Interviewer: The target is an acetyltransferase from Pseudomonadota: MTDPVITYTETGGKGRYLARVDGIDAEAELTLSKMSDRAIIVDHTGVPDALRGQGIGAALARRVIEDARAAGQRIVPLCPFFKAYAHRHREELADVIQW

The starting minibinder, our first template, is: NYEIYQLEIPAGDYSFYLYVEADKNGNVRKIHVHVLNKNPGRPPSAKEKAKQEAMAKELKAIAEKYKDLSADELMKKMAGKRDALAERFRKALQ

Structure prediction before any mutation:
């Protein structure tokens, strides 16, 4: 199973993670807004059909959580996919998710 | 340590979320408005986005009138305005 390549770009208080898998001409994304220096809002996760069934949405969720922890930030889970992910993992994410 | 408060103002295909960040004593430190597109496959036009940004600035300005109250009191004021704002914003985006 090929691990996705995830990149992050940030412009004007907004951030966007992109995920690609070698050999598939499609991109998945997770977007966020910076509410403050201490908090971000994850507002959208999009996984095109060509990338479904490969855990790409979960990989994007793990990466934004990892980065938020490293930055000392909390995440407001507004995106339905990310909110469900955060709820499923709520014990291990108690330090980073702002409900 | 800090607390984050949230109020959703729905407006059709969009929602305007008011966020208030407060310290542990309830003092308001940050007011932020986020516009959520509930249909992300239909991105807004440049004109629609500009209008949404102006409406978000207006919502923030309304909340800022109460920034010297506690976060709880500010949120009570804004909750009292929610239905009127939602109706007004829905109509403006039609």
């Amino acid at each position: 199973m090929t691990d996705p390549v995830i990149t992050y770009t940030e412009t004007g208080g907004k951030g966007r993670y992109l995920a690609r898998v070698d050999g598939i001409d499609a991109e998945a994304e997770l977007t966020l807004s910076k509410m403050s220096d201490r908090a971000i809002i994850v507002d959208h996760t999009g996984v095109p059909d060509a990338l479904r069934g490969q855990g790409i949405g979960a990989a994007l969720a793990r990466r934004v959580i990892e980065d938020a922890r490293a930055a000392g930030q909390r995440i407001v889970p507004l995106c339905p996919f990310f909110k469900a992910y955060a709820h499923r993992h709520r014990e291990e994410l108690a330090d980073v998710i702002q409900w | 340590n800090y607390e984050i408060y949230q109020l959703e103002i729905p407006a059709g295909d969009y929602s305007f979320y008011l966020y208030v960040e407060a310290d542990k004593n309830g003092n308001v430190r940050k007011i932020h408005v986020h516009v959520l597109n509930k249909n992300p496959g239909r991105p807004p036009s440049a004109k629609e986005k500009a209008k949404q940004e102006a409406m978000a600035k207006e919502l923030k300005a309304i909340a800022e009138k109460y920034k010297d109250l506690s976060a709880d009191e500010l949120m009570k004021k804004m909750a009292g305005k929610r239905d009127a704002l939602a109706e007004r914003f829905r109509k403006a985006l039609q």

Designer: All structures and binding effects here are computed rather than measured, and may be mistaken.

Interviewer: What does Ile4Asn/His32Val do to the binder?

Designer: Both original residues touch target Met35, and Ile4 also meets target Gln98. The mutant is predicted to bind far worse. No reliable bound arrangement emerges, so lost nonpolar contact is only a guess at the cause.

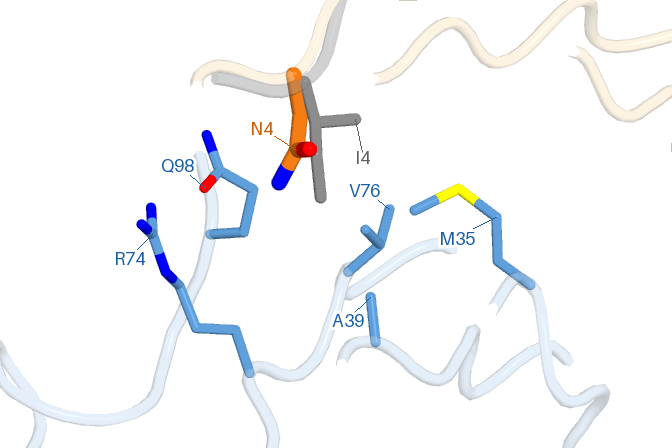
Ile4Asn overlaid on the template's pose near target Met35 and Gln98, with the old side chain gray, the new one orange and target residues blue. These views use one predicted model apiece and draw its polar contacts as dashes; the text counts only contacts that most of the models share.

Interviewer: And Ile4Thr/His34Tyr?

Designer: Along with Ile4, this replaces His34, which hydrogen-bonds to target Ser33 and Asp43 and rests against Ile41. Predicted binding is sharply reduced, with no dependable placement on the target. Tyrosine may fit the histidine's polar site poorly, but either substitution could be responsible.

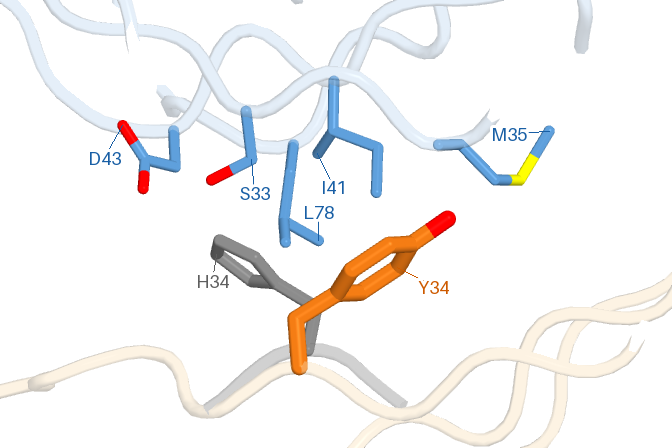
His34Tyr overlaid on the template's pose near target Ser33, Ile41 and Asp43.

Interviewer: What about His32Phe alone?

Designer: His32, on the binder's third strand, contacts only target Met35. The modelled interface improves, and this mutant becomes the template. Phe32 reaches target Ile41 as well as Met35, and its nonpolar ring probably suits those hydrophobic side chains better than histidine does.

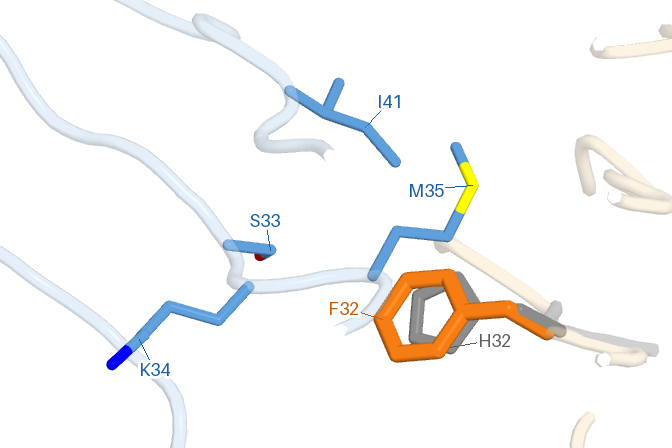
His32Phe beside target Met35 and Ile41.

Interviewer: How does Phe32Met/Leu36Trp compare?

Designer: It replaces that new ring and Leu36, which lies against target Leu78. Predicted binding is reduced. Met32 keeps the ring's partners, while Trp36 adds target Pro80 and a hydrogen bond to the Asp43 backbone. However, binder His34 loses its contact with target Ile41 and its bond to Asp43, so the bulky tryptophan may disturb its neighbour.

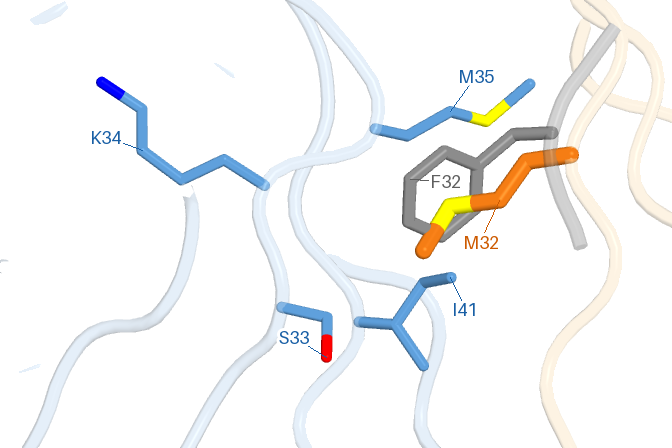
Phe32Met beside target Met35 and Ile41.

Interviewer: What happens with Lys30Tyr/Leu36Met?

Designer: On the third strand, Lys30 grazes target Met35 and Ser36, and Leu36 meets target Leu78. This mutant is predicted to bind worse. Tyr30 settles against both of lysine's partners and hydrogen-bonds to the target's Met35 backbone, while Met36 retains target Leu78. These contacts do not explain the decline.

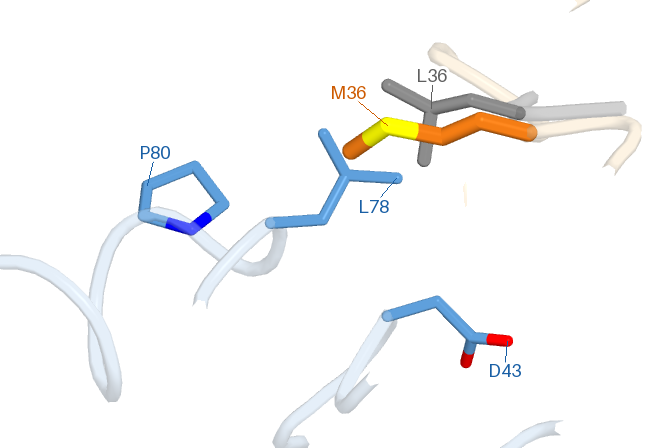
Leu36Met near target Asp43, Leu78 and Pro80.

Interviewer: And Phe32Leu/Pro40Leu?

Designer: Phe32 spans target Met35 and Ile41, and Pro40, in a binder loop, leans on target His44. The modelled interface deteriorates greatly. Leu32 reaches only target Met35, and Leu40 has no lasting partner. Losing the ring's breadth and the proline's stiffness could both contribute.

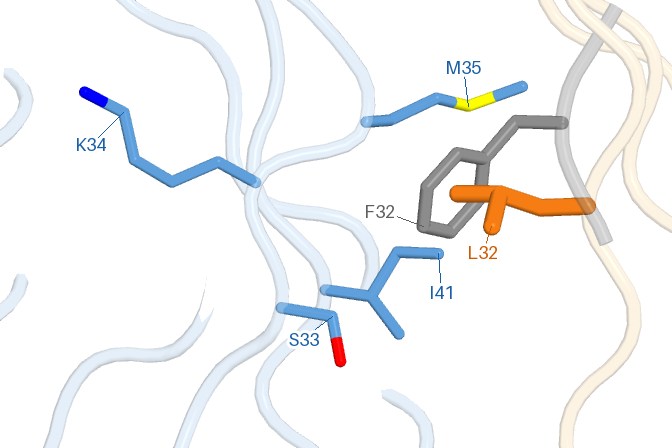
Phe32Leu beside target Met35 and Ile41.

Interviewer: What does Ile4Thr do by itself?

Designer: Ile4 sits on the first strand against target Met35 and Gln98. Predicted binding falls steeply, and no trustworthy complex emerges. This substitution alone is enough for a large loss, which suggests that the site needs more hydrophobic bulk than small, polar threonine offers.

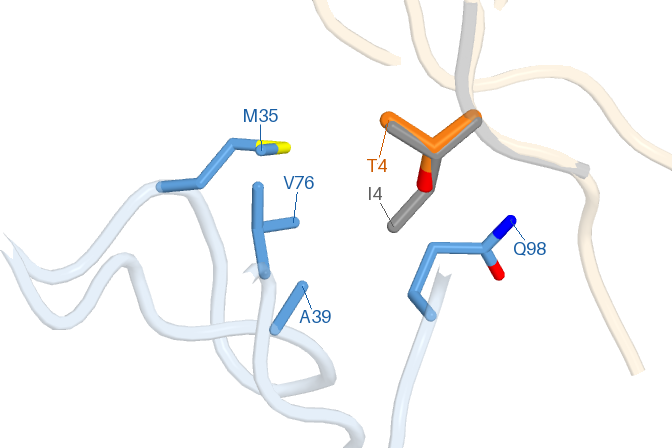
Ile4Thr overlaid on the template's pose near target Met35, Val76 and Gln98.

Interviewer: What about Asn1Tyr, at the binder's tip?

Designer: Asn1 only brushes target Arg38. The mutant is predicted to bind worse. Tyr1 finds no stable contact, so its ring seems to offer the interface nothing, though the reason for a loss is unclear.

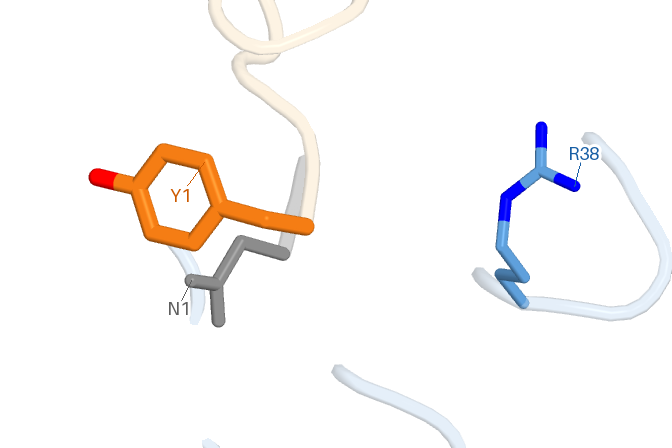
Asn1Tyr near target Arg38.

Interviewer: And Lys30Trp?

Designer: Lys30 is at the fringe of target Met35 and Ser36. The modelled interface deteriorates. Trp30 engages both, but binder Tyr2 loses target Arg38, and binder Ile4 loses target Met35. A large ring here may gain its contacts at the expense of more useful ones.

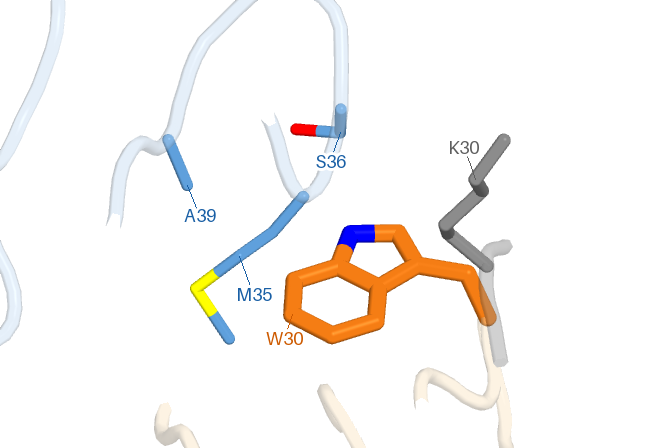
Lys30Trp near target Met35, Ser36 and Ala39.

Interviewer: How does Tyr2Gln/Tyr17Phe fare?

Designer: Tyr2 lies against target Arg38 and Arg74, with hydrogen bonds to both, and Tyr17 touches target Leu78. Predicted binding is essentially unchanged, so the template stays. Phe17 keeps its partner, but Gln2 has no steady one. New salt bridges, from binder Glu3 to target Arg74 and binder Arg29 to target Asp37, may compensate.

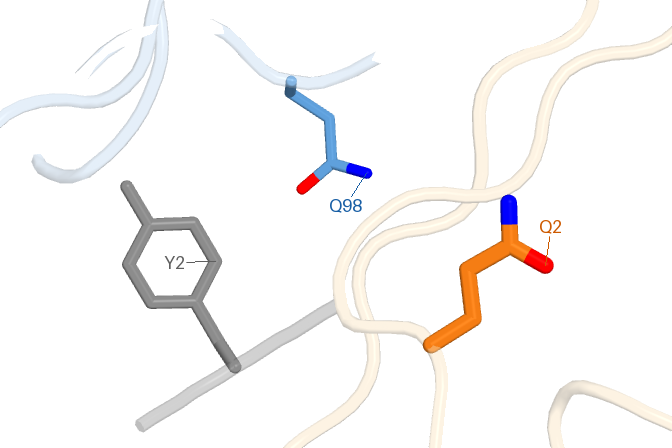
Tyr2Gln near target Gln98, with the template overlaid on the mutant's pose.

Interviewer: What about Tyr2Phe/Tyr19Leu?

Designer: Tyr2 meets those two target arginines, while Tyr19, on the second strand, covers target Met35, Ile41 and Val76. Predicted binding is improved, and both substitutions enter the template. Phe2 still touches both arginines, despite losing the hydrogen bond to Arg38. Leu19 keeps target Met35 and Ile41, and the binder's Ile4 backbone gains a hydrogen bond to target Gln98. Removing a hydroxyl from the hydrophobic patch may help, but the two effects cannot be separated.

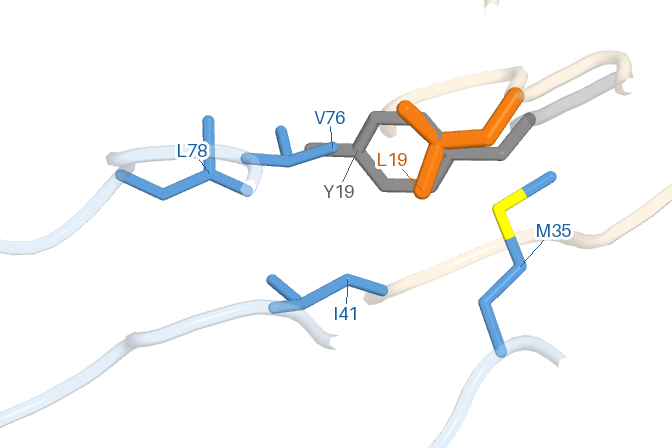
Tyr19Leu among target Met35, Ile41, Val76 and Leu78.

Interviewer: And Leu19Met/Pro40Gln?

Designer: Leu19 contacts target Met35 and Ile41, while Pro40 only skims target His44 in this template. The modelled interface is about as good as before, and neither substitution is kept. Met19 extends to target Val76 and Leu78, and Gln40 remains marginal. Methionine's flexibility may offset its extra reach.

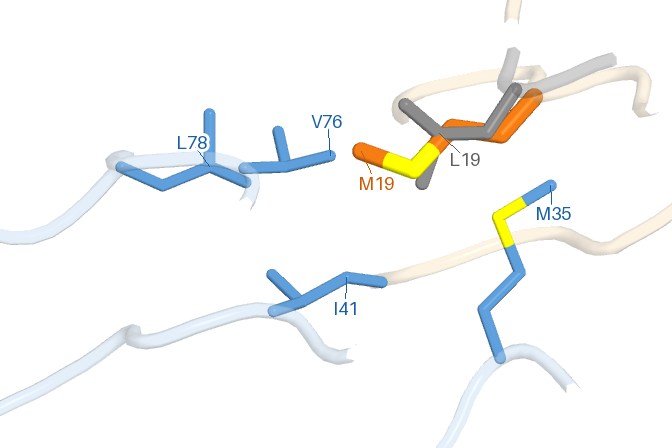
Leu19Met among target Met35, Ile41, Val76 and Leu78.

Interviewer: What comes of Gln6Arg/Leu36Asn?

Designer: Gln6 lightly touches target Val76, Leu78, Gln98 and Trp99, and Leu36 now rests on target Asp43 and Leu78. The mutant is predicted to bind worse. Arg6 hydrogen-bonds to the target's Trp99 backbone, but Asn36 hardly reaches target Asp43 and leaves Leu78. The lost hydrophobic contact may outweigh the new bond.

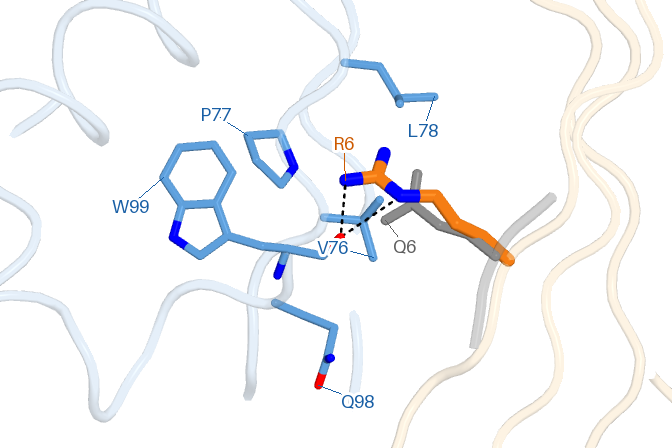
Gln6Arg near target Leu78, Gln98 and Trp99.

Interviewer: And His34Phe/Leu36Asp?

Designer: Both original residues contact target Asp43 and Leu78; His34 also meets target Ile41 and hydrogen-bonds to Asp43. Predicted binding is greatly reduced. Phe34 keeps those neighbours and adds target Ser33, but cannot make the hydrogen bond. Asp36 merely grazes target Asp43, where a second negative charge is probably unwelcome.

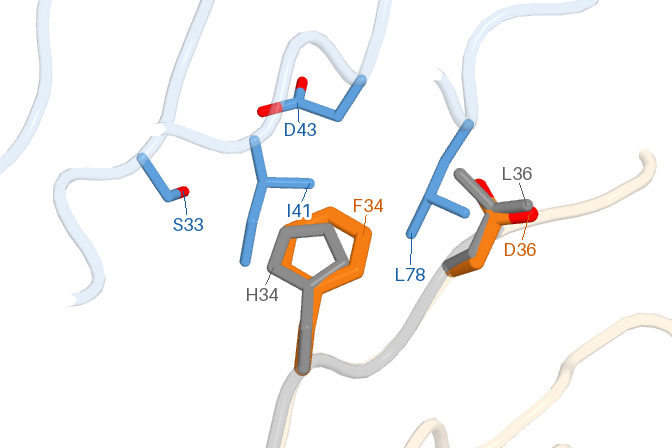
His34Phe/Leu36Asp near target Ser33, Ile41, Asp43 and Leu78.

Interviewer: What does Phe2Trp/Leu19Phe do?

Designer: Phe2 sits against target Arg38 and Arg74, and Leu19 against target Met35 and Ile41. This mutant is predicted to bind better and becomes the template. Trp2 holds the same partners, and Phe19 adds target Val76, although binder Ile4 gives up that residue and its bond to target Gln98. The larger rings plausibly cover the surface more fully, but neither can take sole credit.

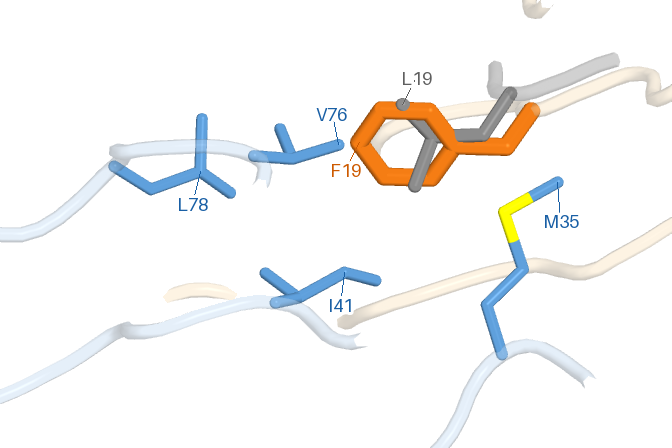
Leu19Phe among target Met35, Ile41, Val76 and Leu78.

Interviewer: How about Trp2Phe/Phe32Tyr?

Designer: Trp2 contacts the two target arginines, and Phe32 contacts target Met35 and Ile41. Predicted binding holds roughly level, leaving the template as it is. Both replacements preserve those contacts, suggesting that these positions accept more than one kind of aromatic ring.

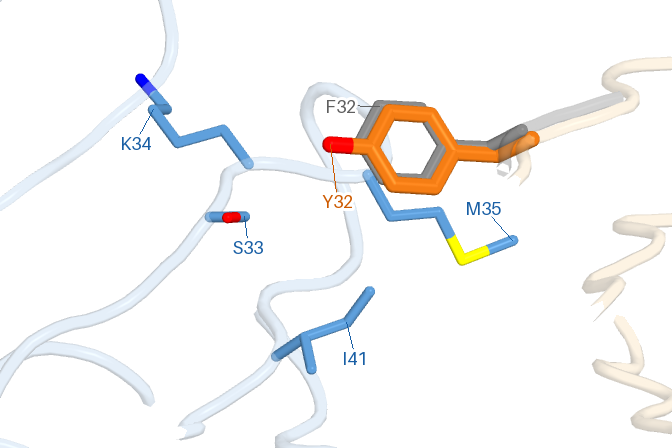
Phe32Tyr beside target Met35 and Ile41.

Interviewer: And Glu3Asp/Tyr17Leu?

Designer: Glu3 scarcely meets target Arg74, while Tyr17 lies on target Leu78. The modelled interface deteriorates. Asp3 stays peripheral and Leu17 keeps its partner, but binder Glu21 loses its salt bridge to target Arg38 and approaches the like-charged Asp37. Binder His34 also loses its bond to target Asp43, so the cost may be indirect.

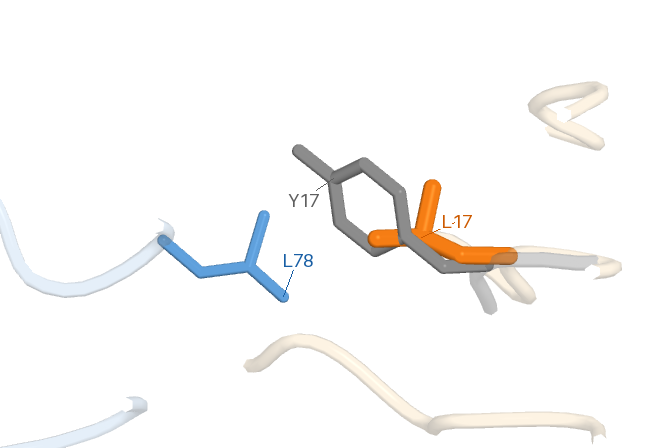
Tyr17Leu beside target Leu78.

Interviewer: What happens with Tyr17Arg/Phe32Ile?

Designer: Tyr17 touches target Leu78, and Phe32 bridges target Met35 and Ile41. The mutant is predicted to bind much worse. Arg17 retains its partner but comes close to target Lys83, while Ile32 loses target Ile41. Charge repulsion and thinner hydrophobic coverage are both plausible causes.

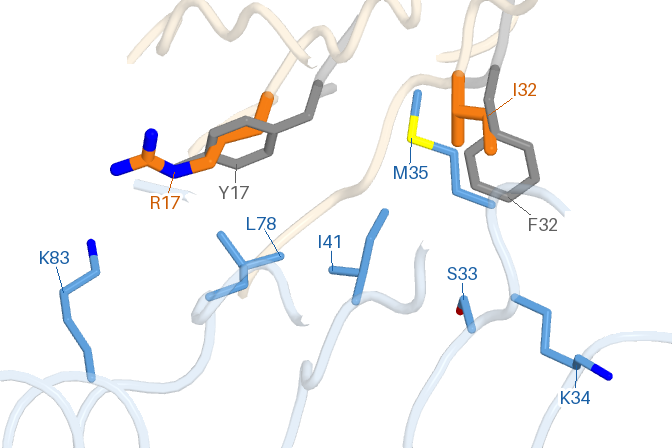
Tyr17Arg/Phe32Ile near target Met35, Ile41, Leu78 and Lys83.

Interviewer: And Trp2Lys?

Designer: Trp2 rests on target Arg38 and Arg74, with a backbone hydrogen bond to the latter. Predicted binding is reduced. Lys2 makes no lasting contact, though binder Glu3 gains a salt bridge to target Arg74. A positive side chain probably suits the arginines poorly, whereas neutral glutamine is tolerated in Tyr2Gln/Tyr17Phe.

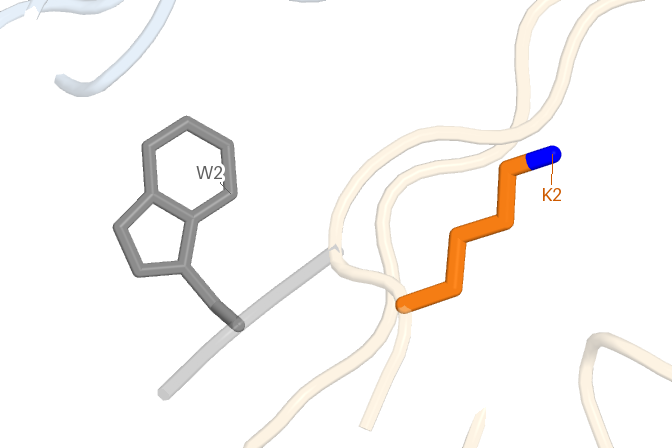
Trp2Lys with the template overlaid on the mutant's pose, and no target residue near enough to draw.

Interviewer: Which design comes out best overall?

Designer: The template carrying Tyr2Trp/Tyr19Phe/His32Phe relative to the start. It is predicted to bind far better than the starting design, with a confidently modelled interface.

Its sequence is: NWEIYQLEIPAGDYSFYLFVEADKNGNVRKIFVHVLNKNPGRPPSAKEKAKQEAMAKELKAIAEKYKDLSADELMKKMAGKRDALAERFRKALQ

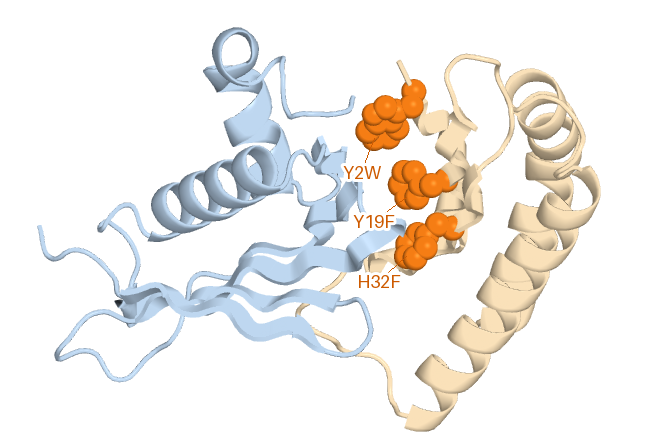
The whole complex, with the target pale blue, the binder pale orange and the Tyr2Trp/Tyr19Phe/His32Phe side chains as orange spheres.

Interviewer: What does this target want from a binder?

Designer: The predictions favor hydrophobic cover over target Met35, Ile41 and Val76, supplied by binder Ile4, Phe19 and Phe32. Single substitutions give the clearest support for isoleucine at 4 and phenylalanine at 32. They also favor an aromatic ring at binder position 2, against target Arg38 and Arg74, though it need not be tryptophan.

Around that patch, the best model keeps binder His34 hydrogen-bonded to target Ser33 and Asp43, and binder Glu21 paired with target Arg38. Binder Tyr17, Leu36 and Pro40 rest on target Leu78, Asp43 and His44, respectively. Support for these is less direct, since none is changed alone.

The predictions argue against small polar residues at binder position 4, positive charge at 2 or 17, and large rings at 30. Mutants that remove the ring at 32, or replace His34 or Leu36, also fare worse, although each carries a second substitution. Added contacts alone do not ensure better predicted binding, especially when they displace existing ones.